# A helical minibinder against phage protein Gp37/Gp68

The binder covered a patch of helices and loops on phage protein Gp37/Gp68, from Eubacteriales. This surface mixed hydrophobic and aromatic side chains with polar and charged ones, and the 66-residue minibinder lay across it with two helices. All structures and binding effects described here were computed, and none was measured.

Target sequence: MATWNPWHGCRKISPGCLNCYVYRRDAEFGKDSSIIARTSRFDLPVKRNRKGIYKLQTDEGTVYTCMTSDFFVEEADEWRPEAWRMIRERGDLHFVIITKRIHRFQVGLPKDWGEGYDNVTICCTCENQNRADYRLPIFLNLPIRHRTLIHEPMLERIEIRRYLATGLIEQVTCGGESGPEARICDYAWILDTMQQCVEYDVPFWFKQTGAKFKKGNRIYHIERKDQMNQAEKAGVNYRYERNIIK

Starting binder: MTELERLVERFASVLEYHEEFLRNFRRAVENGTPQQERMALSILTIDFQFLVRNLEEIVRTAEEEA

Structure prediction before any mutation:
């Protein structure tokens, strides 16, 4: 799995931001996550080594993009055009962009964007029903070639059947909230989302449990190192192809 | 939280982003292609339709709880 973080930092704009792992991690190192700045890895996709070979390589071809910020944050408006150019140059890589800012998708799109670059997946975050009902109608009407949906952190049961019925969402992912103050992720919500995905034949991935996981009447406190493994053990994944390292 | 309070929060969340959709449409008219302008208007229309439906639901719920 490859990661590219062209800028770092984010403003909290969504219910899922309350206990954000980036803010907690930055605070441990004395950094203010609300300061949004380009990183030294801004041009990583087009950097070459001394032999002229691109430094950014992956066996699976997938690059998780802007994971310590949001690709569509306003401060990045002056940087994002060059980031799009670099993505276009690296058509051999598939860039996955997870965002809580789908309403800003149209700002500064390249003129050659068309119906979407073939090597870009946009993953829309919806932590609760209000966010799903607001973001998904917009998301489904934007010129995006590859769309996925993520409930991470998943904060309640979310009904998405009418959005899955469009056939435009290629995968749904669920995950709990991390950290010592994590809100509960209820297994019933995971099962319900899986059932919705099976009904519409959409791939489903239970990525990780979060730190505080409810199953029936019991609440489990699950250490970070175990959260992905415990989710896999639940055996609720559907048509999910494991092409992602870790 | 009451049903009315829940609906008002949903309405507020739509208003929160409405200004950005208006700005995006204005930018597309000023500097965009005809396709970009049409897309921005379509998206703004979806946003307005959601806003109107939410307001109507708020009114009905407020009348029922009165």
């Amino acid at each position: 799995m490859a990661t590219w973080n062209p800028w770092h930092g984010c403003r909290k704009i969504s219910p899922g931001c309350l206990n954000c792992y980036v803010y907690r991690r930055d605070a441990e190192f004395g950094k203010d996550s609300s300061i949004i700045a380009r990183t030294s890895r801004f041009d990583l996709p087009v950097k070459r080594n001394r032999k002229g070979i691109y430094k950014l390589q992956t066996d699976e071809g997938t690059v998780y993009t802007c994971m310590t910020s949001d690709f569509f944050v306003e401060e990045a408006d002056e940087w994002r055009p060059e980031a799009w150019r670099m993505i276009r140059e690296r058509g051999d890589l598939h860039f996955v962009i997870i965002t809580k800012r789908i309403h800003r998708f149209q700002v500064g799109l390249p003129k050659d964007w068309g119906e979407g670059y073939d090597n870009v997946t946009i993953c829309c975050t919806c932590e609760n029903q209000n966010r799903a009902d607001y973001r998904l109608p917009i998301f489904l009407n934007l010129p995006i070639r590859h769309r996925t949906l993520i409930h991470e952190p998943m904060l309640e049961r979310i009904e998405i059947r009418r959005y899955l019925a469009t056939g435009l969402i290629e995968q749904v992912t669920c995950g709990g909230e991390s950290g010592p103050e994590a809100r509960i992720c209820d297994y019933a919500w995971i099962l319900d989302t899986m059932q919705q995905c099976v009904e519409y034949d959409v791939p489903f991935w239970f990525k990780q449990t979060g730190a505080k996981f409810k199953k029936g009447n019991r609440i489990y406190h699950i250490e970070r190192k175990d959260q992905m493994n415990q989710a896999e053990k639940a055996g609720v994944n559907y048509r999910y192809e494991r092409n992602i390292i870790k | 939280m009451t049903e009315l309070e829940r609906l008002v929060e949903r309405f507020a969340s739509v208003l929160e982003y409405h200004e950005e959709f208006l700005r995006n449409f204005r930018r597309a008219v000023e500097n965009g292609t005809p396709q970009q302008e049409r897309m921005a208007l379509s998206i703004l229309t979806i946003d307005f339709q959601f806003l109107v439906r939410n307001l109507e639901e708020i009114v009905r719920t407020a009348e029922e709880e009165a």

The binder's first helix met target His103, Arg104, Asn130, Tyr134 and Ile138. Its second ran along the target stretch from Asp133 to Pro143. Each design made one substitution in the current lead, initially the starting binder, and was compared with that lead.

## The hydrophobic patch and the neighboring arginine

I43V was predicted to be neutral. On the binder's second helix, Ile43 had rested against target Ile138, Asn141 and Leu142. Valine, one carbon smaller, kept Ile138 and touched Gln106 instead of the other two, while binder Ser42 gained a hydrogen bond to target Asn141. These changes may have balanced out, and isoleucine stayed.

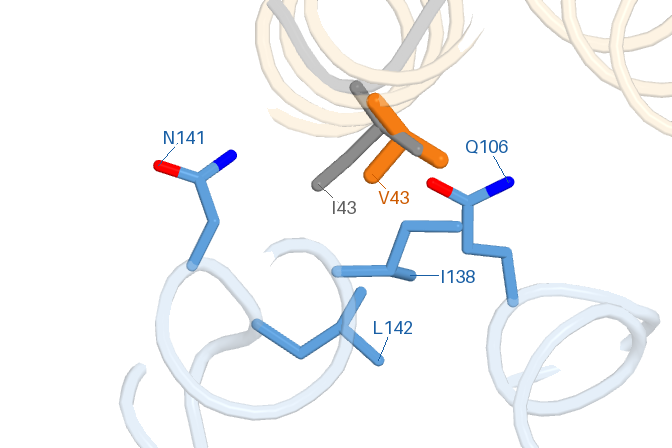
I43V near target Gln106, Ile138, Asn141 and Leu142, with the old side chain gray, the new one orange and target residues blue. In every panel, a dashed line is a polar contact in that particular model; some don't hold up in repeat predictions, and the text doesn't count them.

E20R gave a poorer predicted binder. Glu20, on the binder's first helix, had contacted target His103 and formed a salt bridge with Arg104. The variant could not be placed reliably, but reversing the charge would presumably have turned that attraction into repulsion.

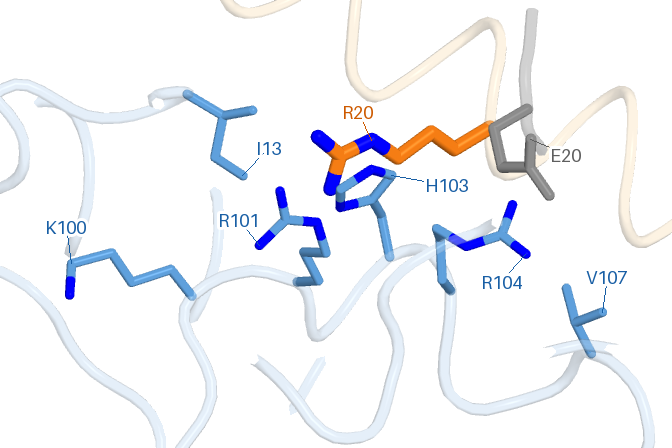
E20R laid onto the earlier pose, near target His103 and Arg104.

## The tyrosine face and the adjacent loop

F50W was expected to help, and it became the current lead. Phe50, on the binder's second helix, had lain against target Asp133 and Tyr134, whereas tryptophan contacted Tyr134 alone. Its broader ring may have covered the tyrosine better, although the contacts themselves did not explain the gain.

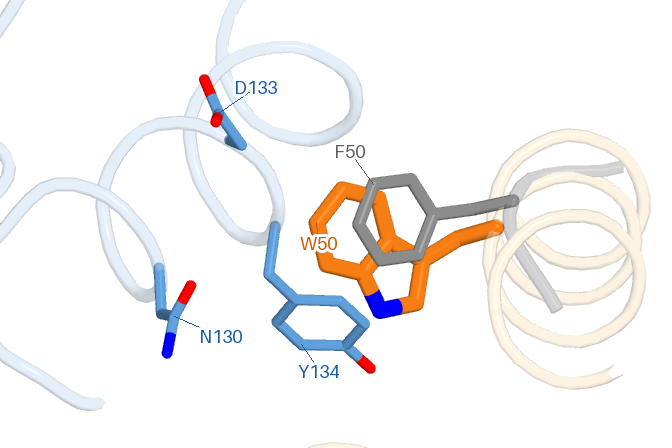
F50W beside target Asn130, Asp133 and Tyr134.

N24I was computed to be unfavorable. Asn24, on the binder's first helix, had only grazed target His103, Gln106 and Val107. With isoleucine there was no dependable model of the complex. A branched, nonpolar side chain may have suited this partly polar edge less well than a small amide.

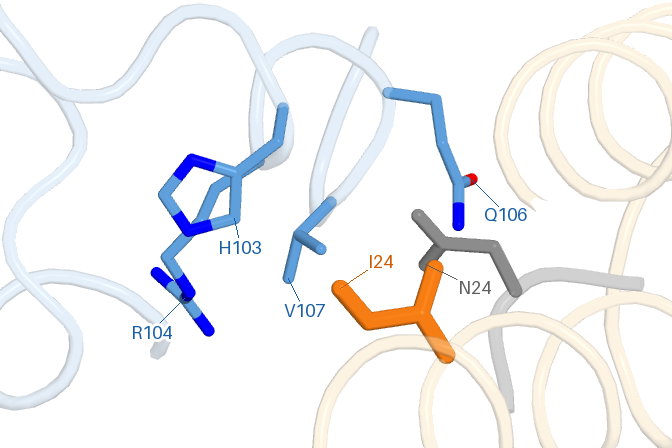
N24I near target His103, Arg104, Gln106 and Val107.

With I43F, the design became a much poorer predicted binder. The binder's isoleucine had fitted against target Ile138, Asn141 and Leu142, while phenylalanine left the binding arrangement uncertain. Since valine had been tolerated, the likely problem was a rigid ring too large for the space.

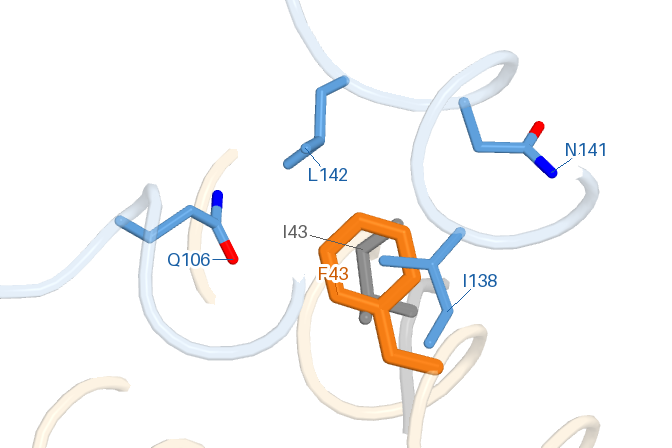
I43F among target Gln106, Ile138, Asn141 and Leu142.

E20M was predicted to be strongly deleterious, and no trustworthy placement emerged. Methionine had the reach of binder Glu20 but no charge with which to pair with target Arg104. Its failure suggested that avoiding repulsion was not enough, and that the salt bridge itself mattered.

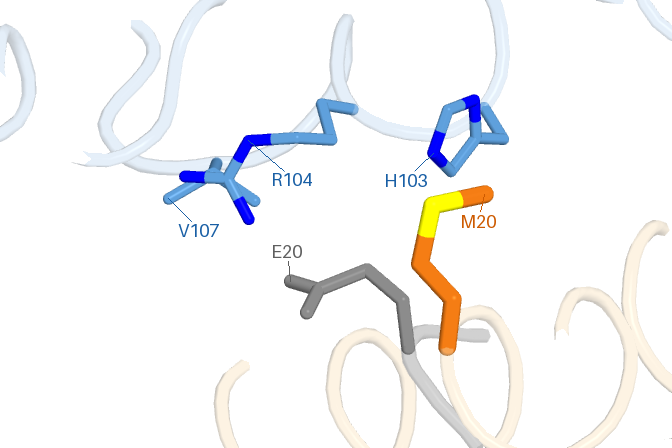
E20M laid onto the earlier pose, near target His103, Arg104 and Val107.

D47H was expected to help greatly, and it joined F50W in the current lead. Asp47, on the binder's second helix, had made a hydrogen bond to target Tyr134. Histidine kept such a bond and also rested its ring against the tyrosine, probably a better match than a charged carboxylate beside an aromatic surface.

Other contacts changed too, so the benefit may not have been purely local. Binder Gln35 gained a hydrogen bond to the backbone of target Gly114, and binder Met39 reached target Phe105. Binder Phe21 and Ile43 lost contact with target Ile138, while binder Glu20 left target His103 and approached the like-charged Glu74.

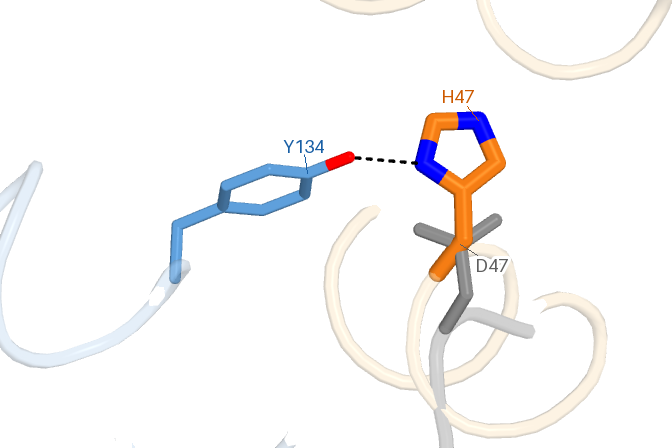
D47H beside target Tyr134.

## The first helix against the target

E20I was computed to be highly unfavorable. Despite the nearby target Glu74, binder Glu20 had kept its salt bridge to Arg104. Isoleucine could not form that pair, and the binder adopted a different pose in which the new residue touched target Asn141. The glutamate had perhaps helped set the binder's orientation.

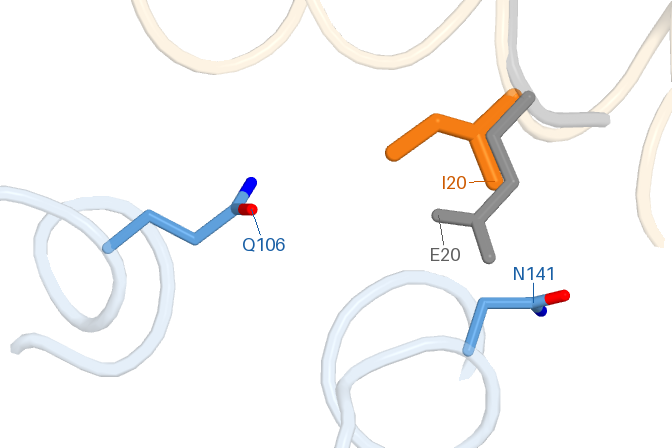
E20I near target Gln106 and Asn141, with the old binder laid onto the new pose.

F21Q made no appreciable predicted difference and was not carried forward. Like the binder's phenylalanine, glutamine contacted target His103, and it added a hydrogen bond to Tyr134. Elsewhere, gains such as a salt bridge from binder Arg27 to target Asp77 came with losses such as the contact between binder Val14 and target Tyr134. An aromatic ring seemed dispensable here.

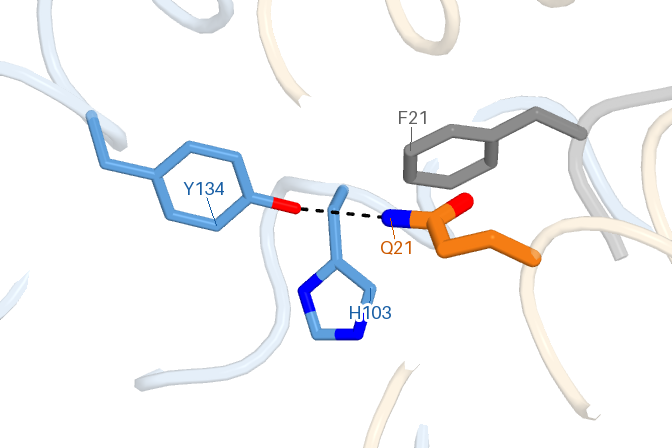
F21Q near target His103 and Tyr134.

Y17V was expected to hurt badly. Binder Tyr17 had spanned target His103 and Tyr134, and the valine variant had no well-defined docking position. Valine was probably too short to bridge the two rings.

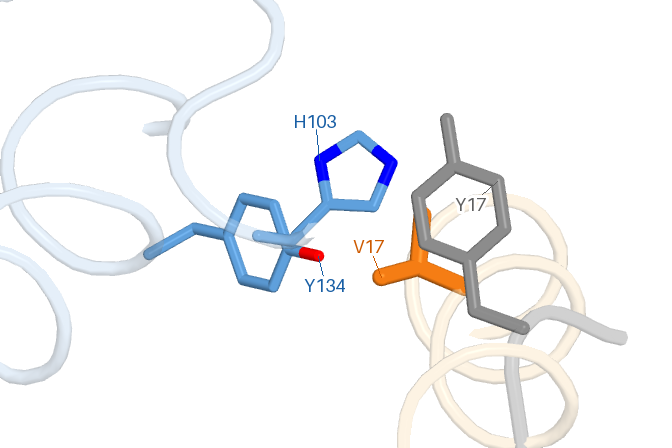
Y17V near target His103 and Tyr134.

## The two ends of the second helix

The prediction for M39F was strongly unfavorable. Binder Met39 had nestled among target Phe105, Gln106, Leu109, Leu142 and Pro143. Phenylalanine kept Gln106 and Leu142 and reached Ile138, but lost the rest as the pose shifted. Binder Trp50 gained hydrogen bonds to target Asn130, while those from binder Gln35 and Ser42 to target Gly114 and Asn141 disappeared. A flexible chain apparently followed this pocket better than a flat ring.

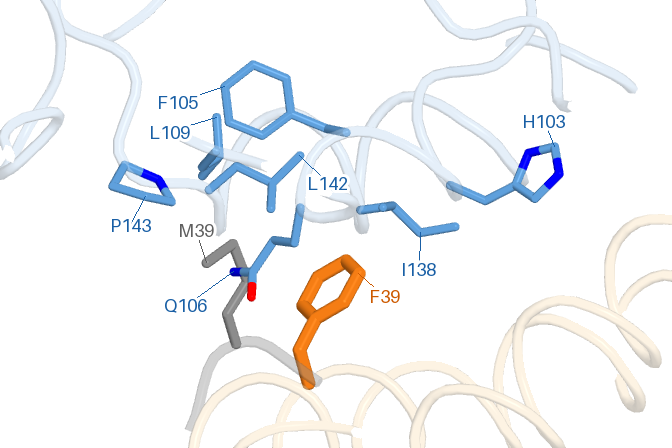
M39F near target Phe105, Gln106, Leu109, Ile138, Leu142 and Pro143.

W50K produced a far poorer predicted binder, whose position on the target was uncertain. Binder Trp50 had lain against target Tyr134. Lysine offered a narrow, charged chain in place of a broad ring, and its loss of aromatic surface plausibly outweighed any attraction to target Asp133.

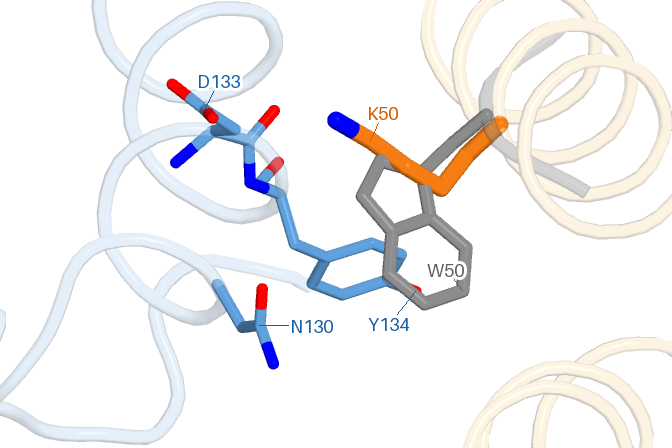
W50K laid onto the earlier pose, near target Asn130, Asp133 and Tyr134.

## Around the target's histidine

F21V was predicted to be beneficial, and it entered the current lead alongside D47H and F50W. Binder Phe21 had pressed against target His103, whereas valine only brushed His103 and Tyr134. Binder Tyr17 and Gln36 gained hydrogen bonds to the target backbone at Ile13 and Gln106, respectively, though binder Ser42 lost its bond to target Asn141. Binder Asn24 moved from target Gln106 to Val107.

Removing bulk may have let the helices settle more comfortably. However, the neutral glutamine variant had shown some of the same changes, so those could not fully explain the benefit.

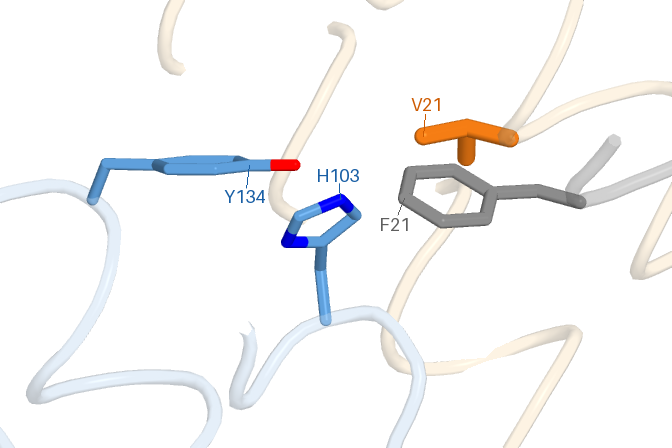
F21V near target His103 and Tyr134.

N24I, now made in the Val21 lead, was predicted to be severely deleterious. Binder Asn24 had contacted target Val107, but isoleucine only skimmed His103 and Gln106. Farther away, binder Trp50 and Asn54 lost hydrogen bonds to target Asn130, and binder Arg53 lost one to the backbone of target Asp133. A poor fit at this edge may have disturbed the opposite end of the interface.

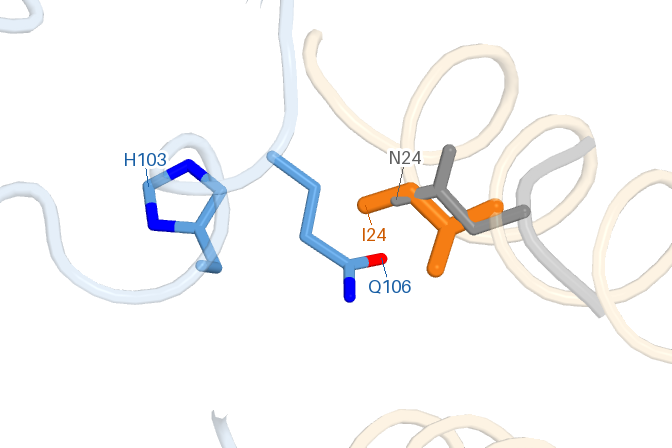
N24I near target His103 and Gln106, with the old binder laid onto the new pose.

I43T was computed to have essentially no effect, so isoleucine remained. Both binder side chains contacted target His103 and Ile138. Threonine is branched like valine and isoleucine, which suggested that compact shape mattered more here than being entirely nonpolar.

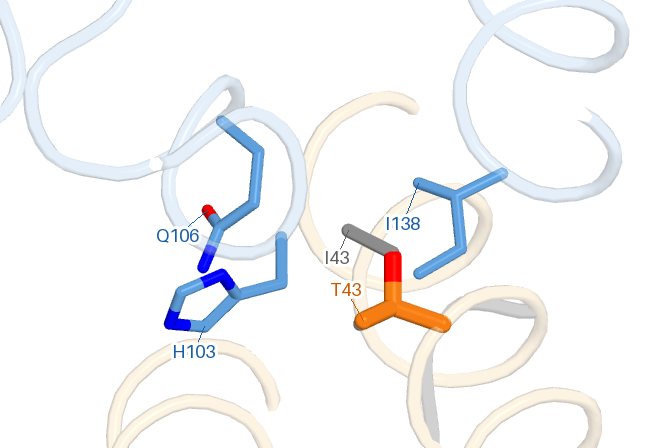
I43T near target His103, Gln106 and Ile138.

E20Q was expected to hurt substantially. The binder's glutamine still touched target Arg104 and removed the like-charge pairing with Glu74, but the salt bridge was gone. Binder Arg27 also came close to the like-charged target Arg104, while binder Gln36 gained a hydrogen bond to the backbone of target Leu109. Because glutamine nearly matches glutamate in shape, this was the clearest indication that the negative charge mattered.

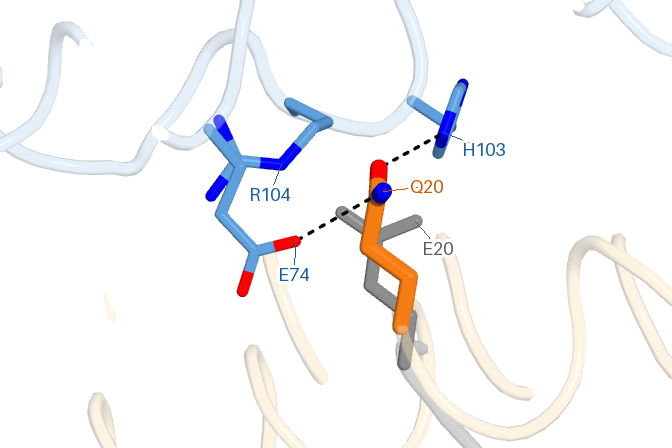
E20Q near target Glu74, His103 and Arg104.

## The interface as a whole

The best design carried F21V + D47H + F50W. It was a far better predicted binder than the starting sequence, and its interface was modelled with confidence.

Final binder: MTELERLVERFASVLEYHEEVLRNFRRAVENGTPQQERMALSILTIHFQWLVRNLEEIVRTAEEEA

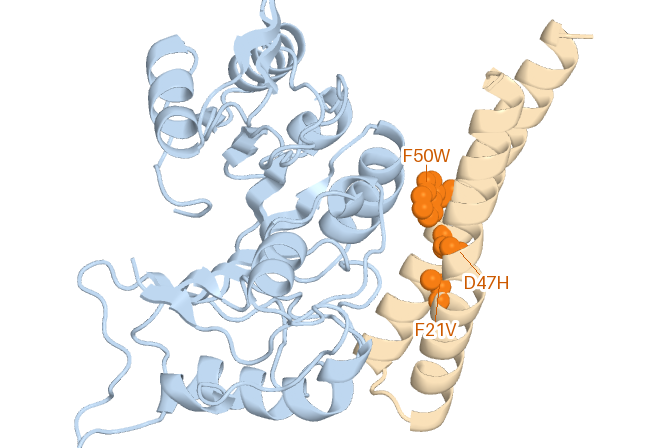
The final complex, with the target pale blue, the binder pale orange and the side chains that differ from the start as orange spheres.

The predictions favored surrounding target Tyr134 with rings from binder Tyr17, His47 and Trp50. Tyr17 also reached target His103, His47 combined a hydrogen bond with ring contact, and Trp50 in the final model bonded to target Asn130 as well. Valine at binder position 17 and lysine at 50 were strongly disfavored.

They also favored a negative charge at binder position 20, facing target Arg104. Every positive or uncharged replacement tried there was predicted to weaken binding.

Elsewhere, the preference was for fit over bulk. Binder position 39 suited a flexible methionine in the pocket lined by target Phe105, Leu109, Leu142 and Pro143, and position 43 suited a compact branched residue against target Ile138. Phenylalanine was the side chain to avoid at both. Near target His103 and Val107, the predictions favored a small valine at binder position 21 and keeping asparagine, rather than isoleucine, at 24.